# Side-chain changes in a minibinder against an Amycolatopsis helical protein

The site on this target mixes greasy side chains with arginines and loop backbone, so a binder must cover nonpolar surface without stranding the polar groups beside it. The target was a three-helix bundle dimerization domain-containing protein from Amycolatopsis, possibly a single domain of it. All structures and binding outcomes described here were computed, and none was measured.

Target sequence: MTDAHTIGDISSGQLEGRLAALTDRLARSYPAVPPDTVIRLVLNESGRFTYARVRSFVHILVERAARKQLDQRLTRS

Starting 88-residue minibinder: SLISRIIKEGPILNVVEYPDEGAYALELKAKSKSGKPVVVEILWDDDGKILGILAYEDGNIYEIDIENISLSEEDIKIIREKADEKLQ

Modelled complex:
């Protein structure tokens, strides 16, 4: 049917599911951080990709950015 | 491996830059063993580290386990060269 350009066409539900799974993983990886803070961080980072051409990797890129910020939070004295 | 052959032989469909992330994606056209069209996406960073590989067949998305794929430095060089050529 459509040929090569299904990439970035994942549904809003598929993206939401991937980001929810990511939020759960991050909350478990950073138990000292309130879960609501993790949720807000993931939502804020994902918003930077609203108009990205390729959305299939958004959860990977959001995870990288979120972990960087969470690591910085935990290393502050 | 099949991914290495696709990297060398497959036509480039698209390249995407994520400059704020230090990352890039390359999209390649390929065929499965049964001859069905497949699209392969590869995500890498500025250091050449592969961050993810996805394959699309029949509207399904398959995430490739990158820990089980041995990509040589030559494969990564080819990926970067193909991406640079497309972006020109």
């Amino acid at each position: 049917m459509t040929d090569a350009h299904t990439i970035g066409d994942i549904s809003s539900g598929q993206l939401e599911g991937r980001l929810a799974a990511l939020t759960d993983r991050l909350a478990r990886s950073y138990p000292a951080v309130p879960p609501d803070t993790v949720i807000r961080l993931v939502l804020n980072e994902s918003g930077r990709f609203t108009y990205a051409r390729v959305r299939s990797f958004v959860h990977i890129l959001v995870e990288r950015a979120a972990r960087k910020q969470l690591d910085q939070r935990l290393t502050r004295s | 491996s099949l991914i290495s052959r696709i990297i060398k032989e497959g036509p480039i469909l698209n390249v995407v830059e994520y400059p704020d992330e230090g990352a890039y994606a390359l999209e390649l056209k390929a065929k499965s063993k049964s001859g069905k069209p497949v699209v392969v996406e590869i995500l890498w960073d500025d250091d050449g580290k592969i961050l993810g590989i996805l394959a699309y067949e029949d509207g399904n998305i398959y995430e490739i386990d990158i820990e089980n794929i041995s990509l040589s430095e030559e494969d990564i060089k080819i990926i970067r060269e193909k991406a640079d050529e497309k972006l020109q």

Every change refers to a binder residue. Each round was built on, and compared with, the best design up to that point, called the working design.

## The hydrophobic patch and its charged rim

Round 1 combined E27D/L43R. E27, on strand 2, only grazed target I7, while L43, on strand 3, lay against target F57, I60 and L61. The variant was a much poorer predicted binder, and no reliable complex emerged. Forcing a charged arginine into that greasy patch was the likelier cause, although the changes were not tested separately.

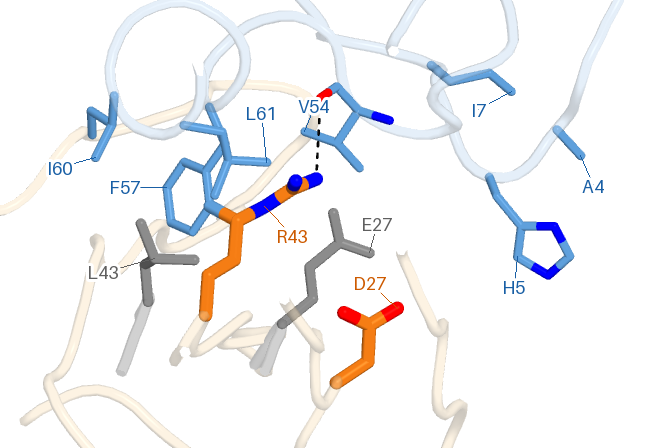
E27D/L43R near target I7, F57, I60 and L61, with old side chains gray, new ones orange and target residues blue. Here and below, any dashes link polar atoms that lie close in one sampled model; the text follows the consensus of the predictions, so the two can differ.

Round 2 made the loop change E21K. The glutamate formed a salt bridge with target R48, packed against F49 and L61, and made a backbone hydrogen bond to R64. Predicted binding was reduced. The model could not place this variant with confidence, plausibly because lysine turned attraction to R48 into repulsion.

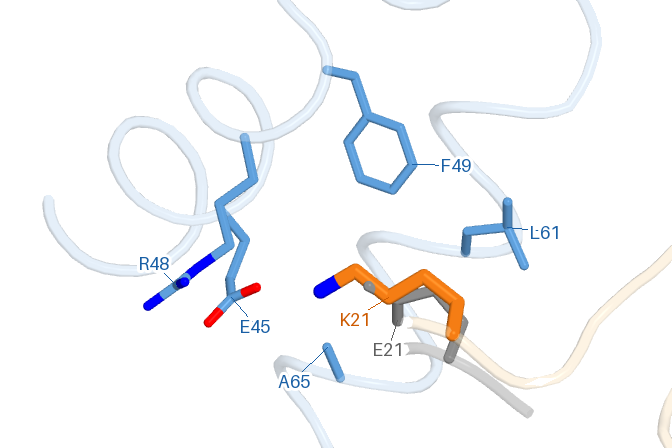
E21K beside target R48, F49 and L61.

## Around the target's loops

In round 3, Y56F removed the hydroxyl from a strand 4 tyrosine that hydrogen-bonded to target S56. Predicted binding was improved, and this became the working design. The phenylalanine settled against target G8, and binder E63 gained a salt bridge with target R18. A purely nonpolar ring may have fitted this loop better than one needing a polar partner.

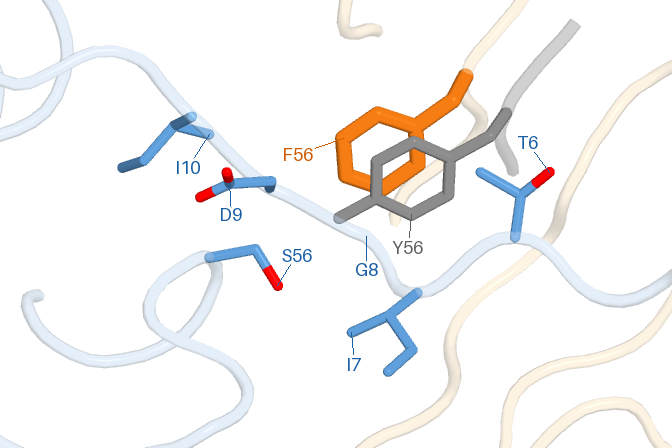
Y56F near target G8, D9, I10 and S56.

Round 4 tested E41N on strand 3, where the glutamate touched target G8 and F57 and hydrogen-bonded to S56. The variant was predicted to bind worse. Asparagine retained the F57 contact and bonded to the backbone of G8, while binder F56 picked up target D9. These gains apparently did not repay the lost bond to S56.

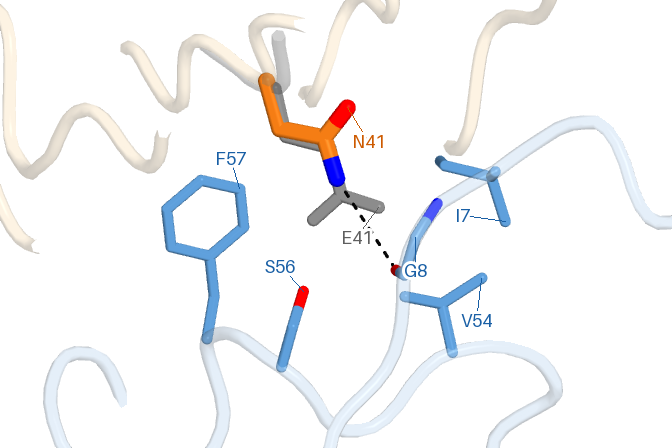
E41N among target G8, S56 and F57.

Round 5 introduced N14E on strand 1, replacing an asparagine that touched target H5 and hydrogen-bonded to R53. Predicted binding was essentially unchanged, and N14 stayed. The glutamate formed a salt bridge with R53 but left H5, and binder E63 lost a hydrogen bond to target H59. Gains and losses may have cancelled.

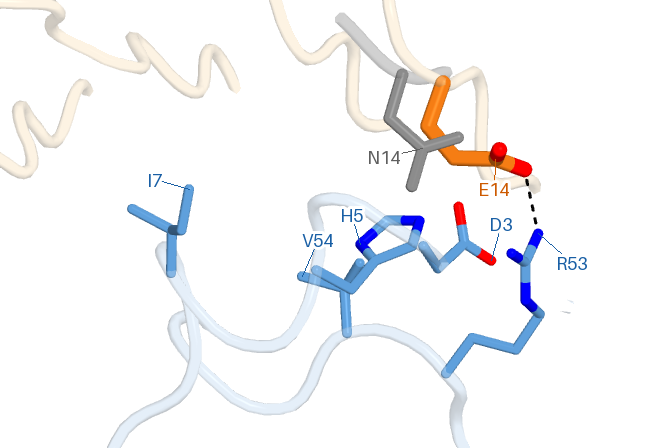
N14E near target H5 and R53.

## The acidic positions and strand 4

In round 6, E21D shortened the acid that paired with target R48 and also contacted F49, L61 and R64. The result was a better predicted binder and was carried forward. Aspartate kept the salt bridge and the L61 contact but gave up the others, and binder E63 lost its bond to target H59. The contacts did not explain the gain, though a shorter side chain may lose less freedom on pairing.

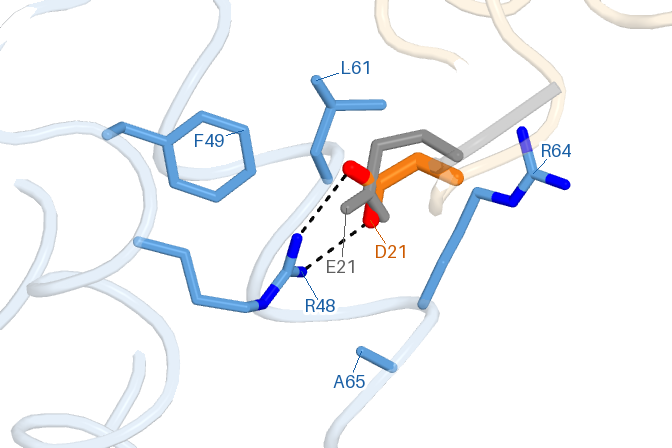
E21D beside target R48, F49, L61 and R64.

Round 7 applied E41N to this new background, where the glutamate still met target G8, S56 and F57. Predicted binding was weaker. Asparagine held only F57, and a new salt bridge between binder D45 and target R64 evidently did not compensate.

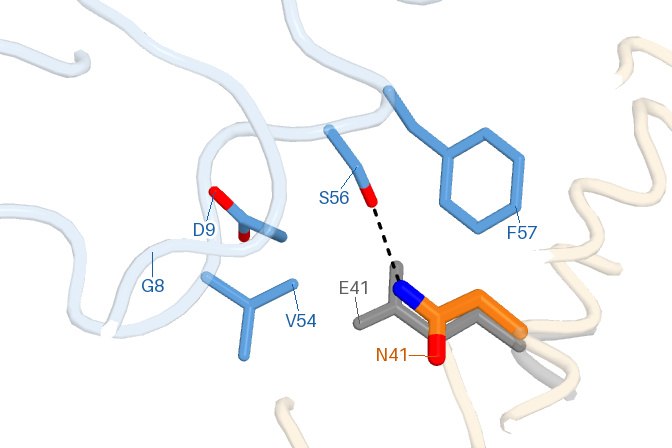
E41N facing target G8, S56 and F57.

Round 8 made the reversion F56Y, at a ring now resting on target G8, D9 and I10. The change was predicted to be harmful. Tyrosine merely brushed G8, I10 and S56, without recovering its original hydrogen bond, which suggested that the hydroxyl hindered close packing.

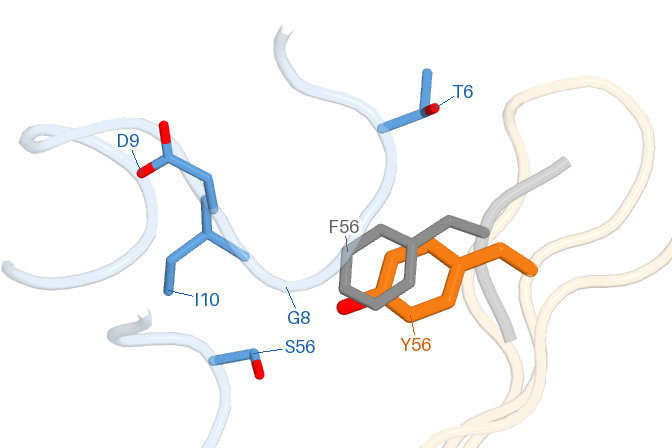
F56Y next to target G8, D9, I10 and S56.

Round 9 paired E41N/L54V. E41 contacted target G8, S56 and F57, and L54, on strand 4, packed against target S56 and F57. The pair was predicted to bind worse. Both new residues touched F57 and neither reached S56, although asparagine bonded to the G8 backbone. E41N alone had given a similar result, so the valine need not have contributed.

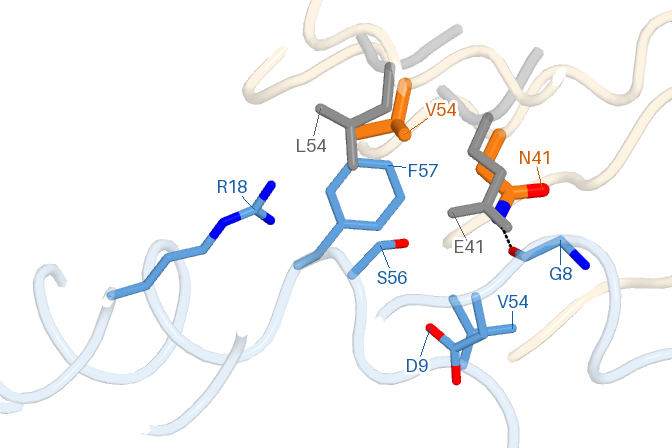
E41N/L54V around target G8, S56 and F57.

## The sheet opposite target F57

In round 10, A25G removed a strand 2 methyl group that lay against target F57. Predicted binding was sharply reduced, with no dependable bound arrangement. Glycine probably left a gap beside the aromatic ring, and its flexibility may also have loosened the strand.

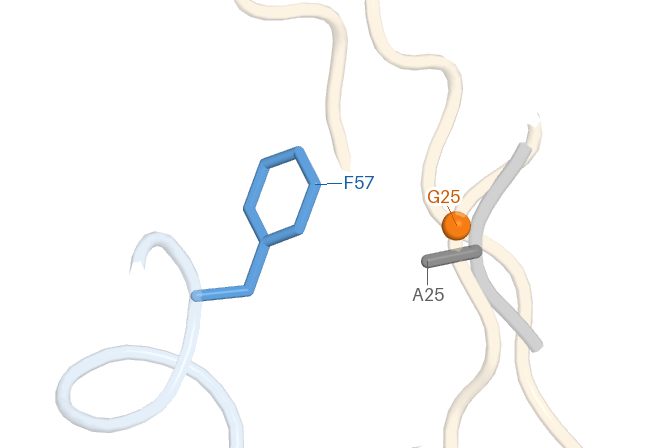
A25G near target F57, with the variant laid onto the earlier design's pose.

Round 11 tried E41W, placing a large aromatic where glutamate touched target G8 and F57 and bonded to S56. This variant was a far poorer predicted binder. Tryptophan packed against target V54 and F57 but made no bond to S56. Binder E63 regained its bond to target H59, while binder Y18 lost its hydrogen bond to the backbone of target V54. The bulky ring may have disturbed the fit along this loop.

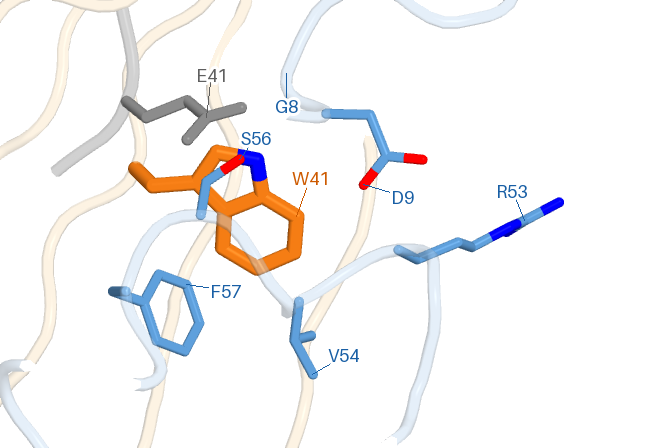
E41W among target V54, S56 and F57.

Round 12 combined I12V/L54V. The loop residue I12 had no persistent target contact, whereas L54 met target S56 and F57. Predicted binding was stronger, and both changes entered the working design. Binder V12 remained free of steady contacts, and binder V54 touched only F57. Binder E63 now packed against target R18 and bonded to H59. Slightly different seating of the sheet was a possible explanation, but neither change could be credited alone.

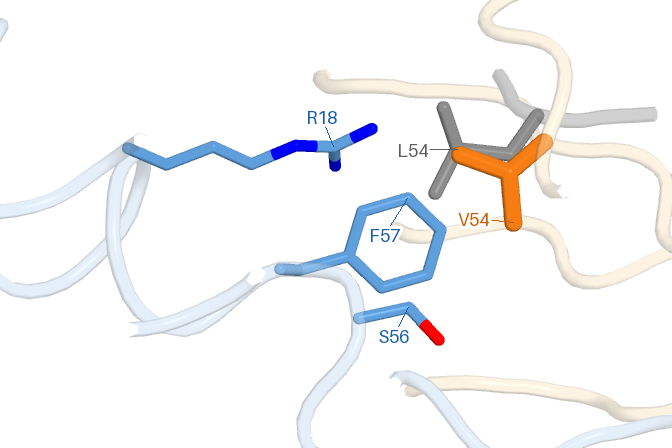
L54V near target R18, S56 and F57.

Round 13 examined E41N alongside the two valines, with the glutamate bonded to target S56 and touching F57. Predicted binding was much weaker. Only the F57 contact survived, consistent with the shorter, neutral amide being unable to substitute for the carboxylate at S56.

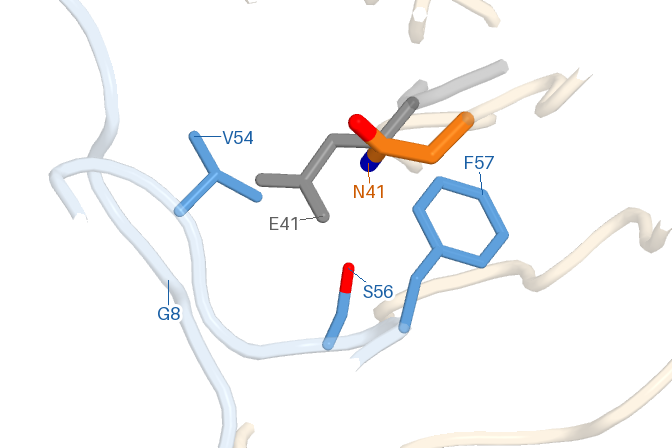
E41N opposite target S56 and F57.

## The sheet and its periphery

Round 14 made V15F/E41N. V15, on strand 1, had no lasting contact with the target, while E41 engaged target S56 and F57. The variant was predicted to bind far worse. F15 found no partner and N41 lost S56. Binder D21 also left target L61, and binder E63 stopped packing against target R18. E41N by itself could account for a loss this large.

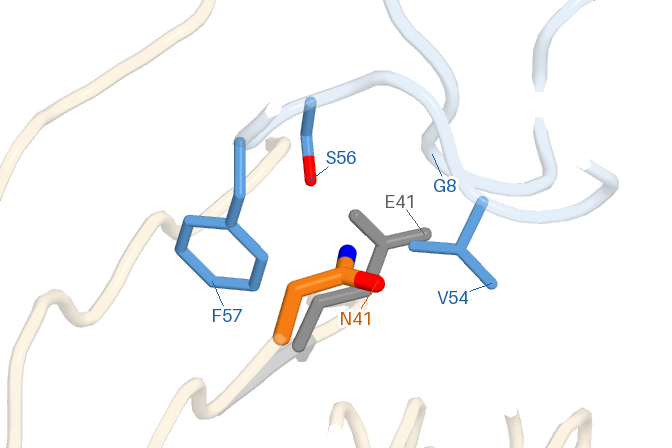
E41N, from the V15F/E41N variant, near target S56 and F57.

In round 15, E41N/I53M altered the same partner of target S56 and F57, together with a strand 4 isoleucine that scarcely reached F57. Predicted binding was greatly reduced. Methionine was equally marginal, N41 kept only F57, and binder E63 lost its packing against target R18. The missing S56 bond was again the simplest explanation.

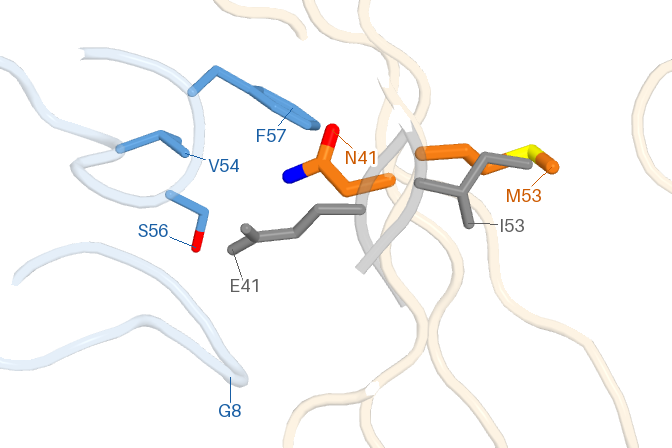
E41N/I53M near target S56 and F57.

Round 16 isolated V15F, at the position that made no steady target contact. On its own it was predicted to be harmful. The ring still did not engage the target, yet binder D21 lost target L61, and binder E63 lost its packing on target R18 and its bond to H59. The added bulk may have acted indirectly, by distorting the binder.

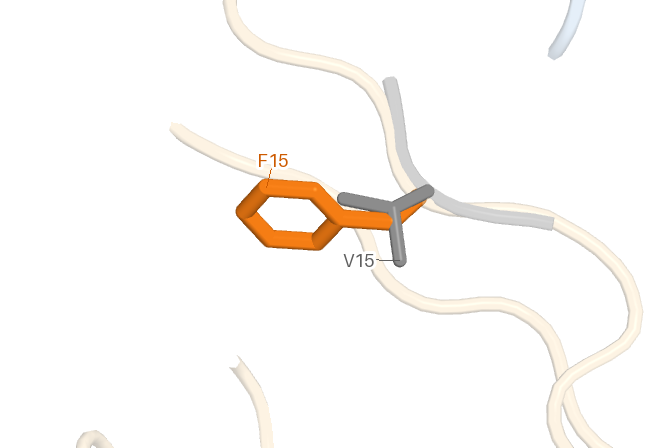
V15F, with no target residue close enough to be drawn.

Round 17 tested I61M on strand 5, where isoleucine lay against target I10 and R18. The change was predicted to be harmless but brought no clear gain, so I61 was retained. Methionine kept both contacts, suggesting that this edge accepted either nonpolar shape.

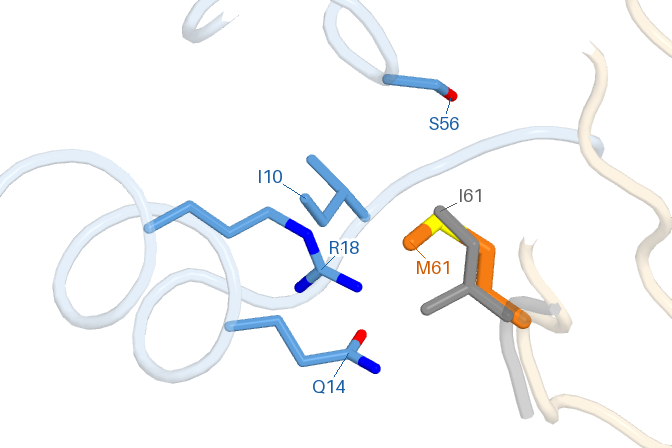
I61M beside target I10 and R18.

Round 18 combined V16W/D21V. V16, on strand 1, touched target V54, while D21 paired with target R48 and touched L61. The result was a much poorer predicted binder. Tryptophan covered target R53 and V54, and V21 shifted to target R64 and A65, leaving binder D20 to pair with R48. Despite some new packing from strand 4, the hydrogen bonds from binder Y18 and E41 disappeared, as did E63's packing on target R18. Either the added bulk or the missing acid could have displaced the binder.

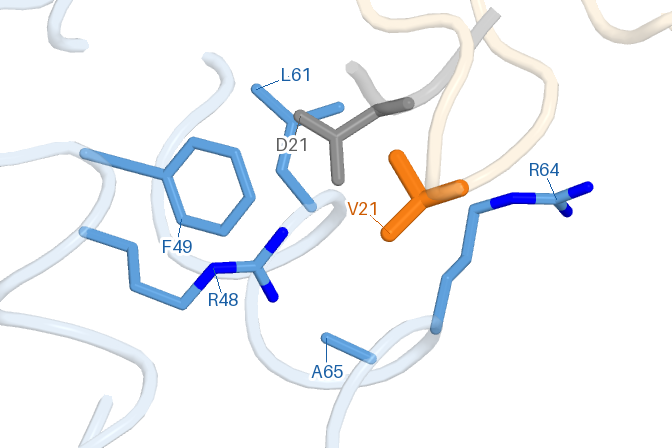
D21V, from the V16W/D21V variant, near target R48, L61, R64 and A65.

Round 19 made K33S/E41N, changing a loop lysine without stable target contacts and the glutamate that met target S56 and F57. Predicted binding was far weaker. S33 likewise stayed clear, and N41 kept F57 but lost S56, much as it had without K33S.

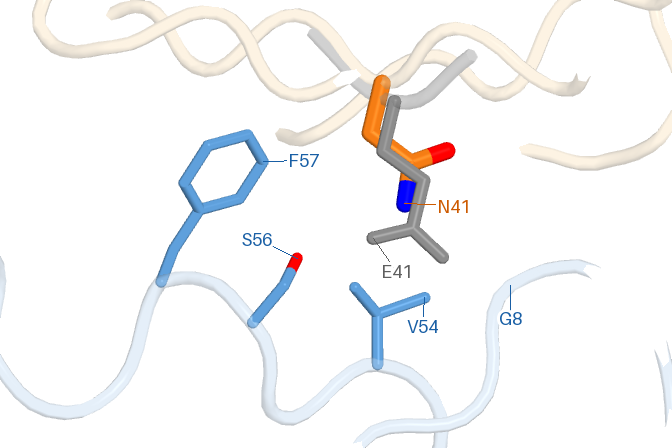
E41N, from the K33S/E41N variant, near target S56 and F57.

## What the target asks of a binder

The best design came from round 12 and carried I12V/E21D/L54V/Y56F. It was a far better predicted binder than the starting design, with a confidently modelled interface.

Final sequence: SLISRIIKEGPVLNVVEYPDDGAYALELKAKSKSGKPVVVEILWDDDGKILGIVAFEDGNIYEIDIENISLSEEDIKIIREKADEKLQ

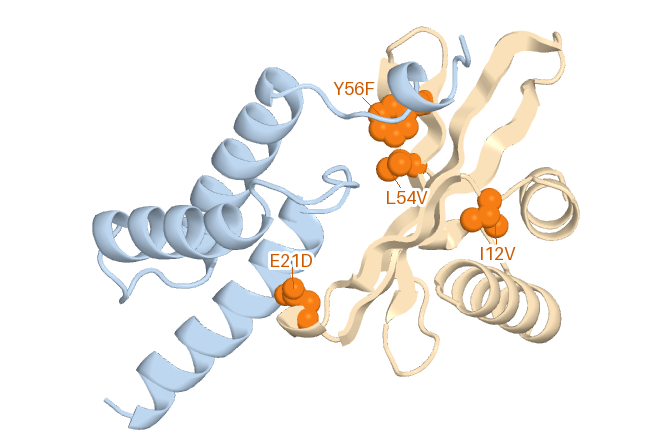
The final complex, with the target pale blue, the binder pale orange and side chains that differ from the start as orange spheres.

The predictions favored a close-fitting, largely nonpolar surface over target F57, I60 and L61, supplied by binder A25, L43 and V54. They favored phenylalanine over tyrosine at binder position 56, against the target stretch from I7 to I10, and accepted isoleucine or methionine at position 61.

Among polar contacts, they favored glutamate at binder position 41 for target S56 and an acid, preferably aspartate, at position 21 for target R48. Binder Y18 bonded to the backbone of target V54, and binder E63 engaged target R18 and H59, although neither was changed directly. Position 14 accepted asparagine or glutamate.

The predictions disfavored lysine at binder position 21, glycine at 25, asparagine or tryptophan at 41, and phenylalanine at 15. Arginine at 43, tryptophan at 16 and valine at 21 also appeared best avoided, though each was tested only in combination.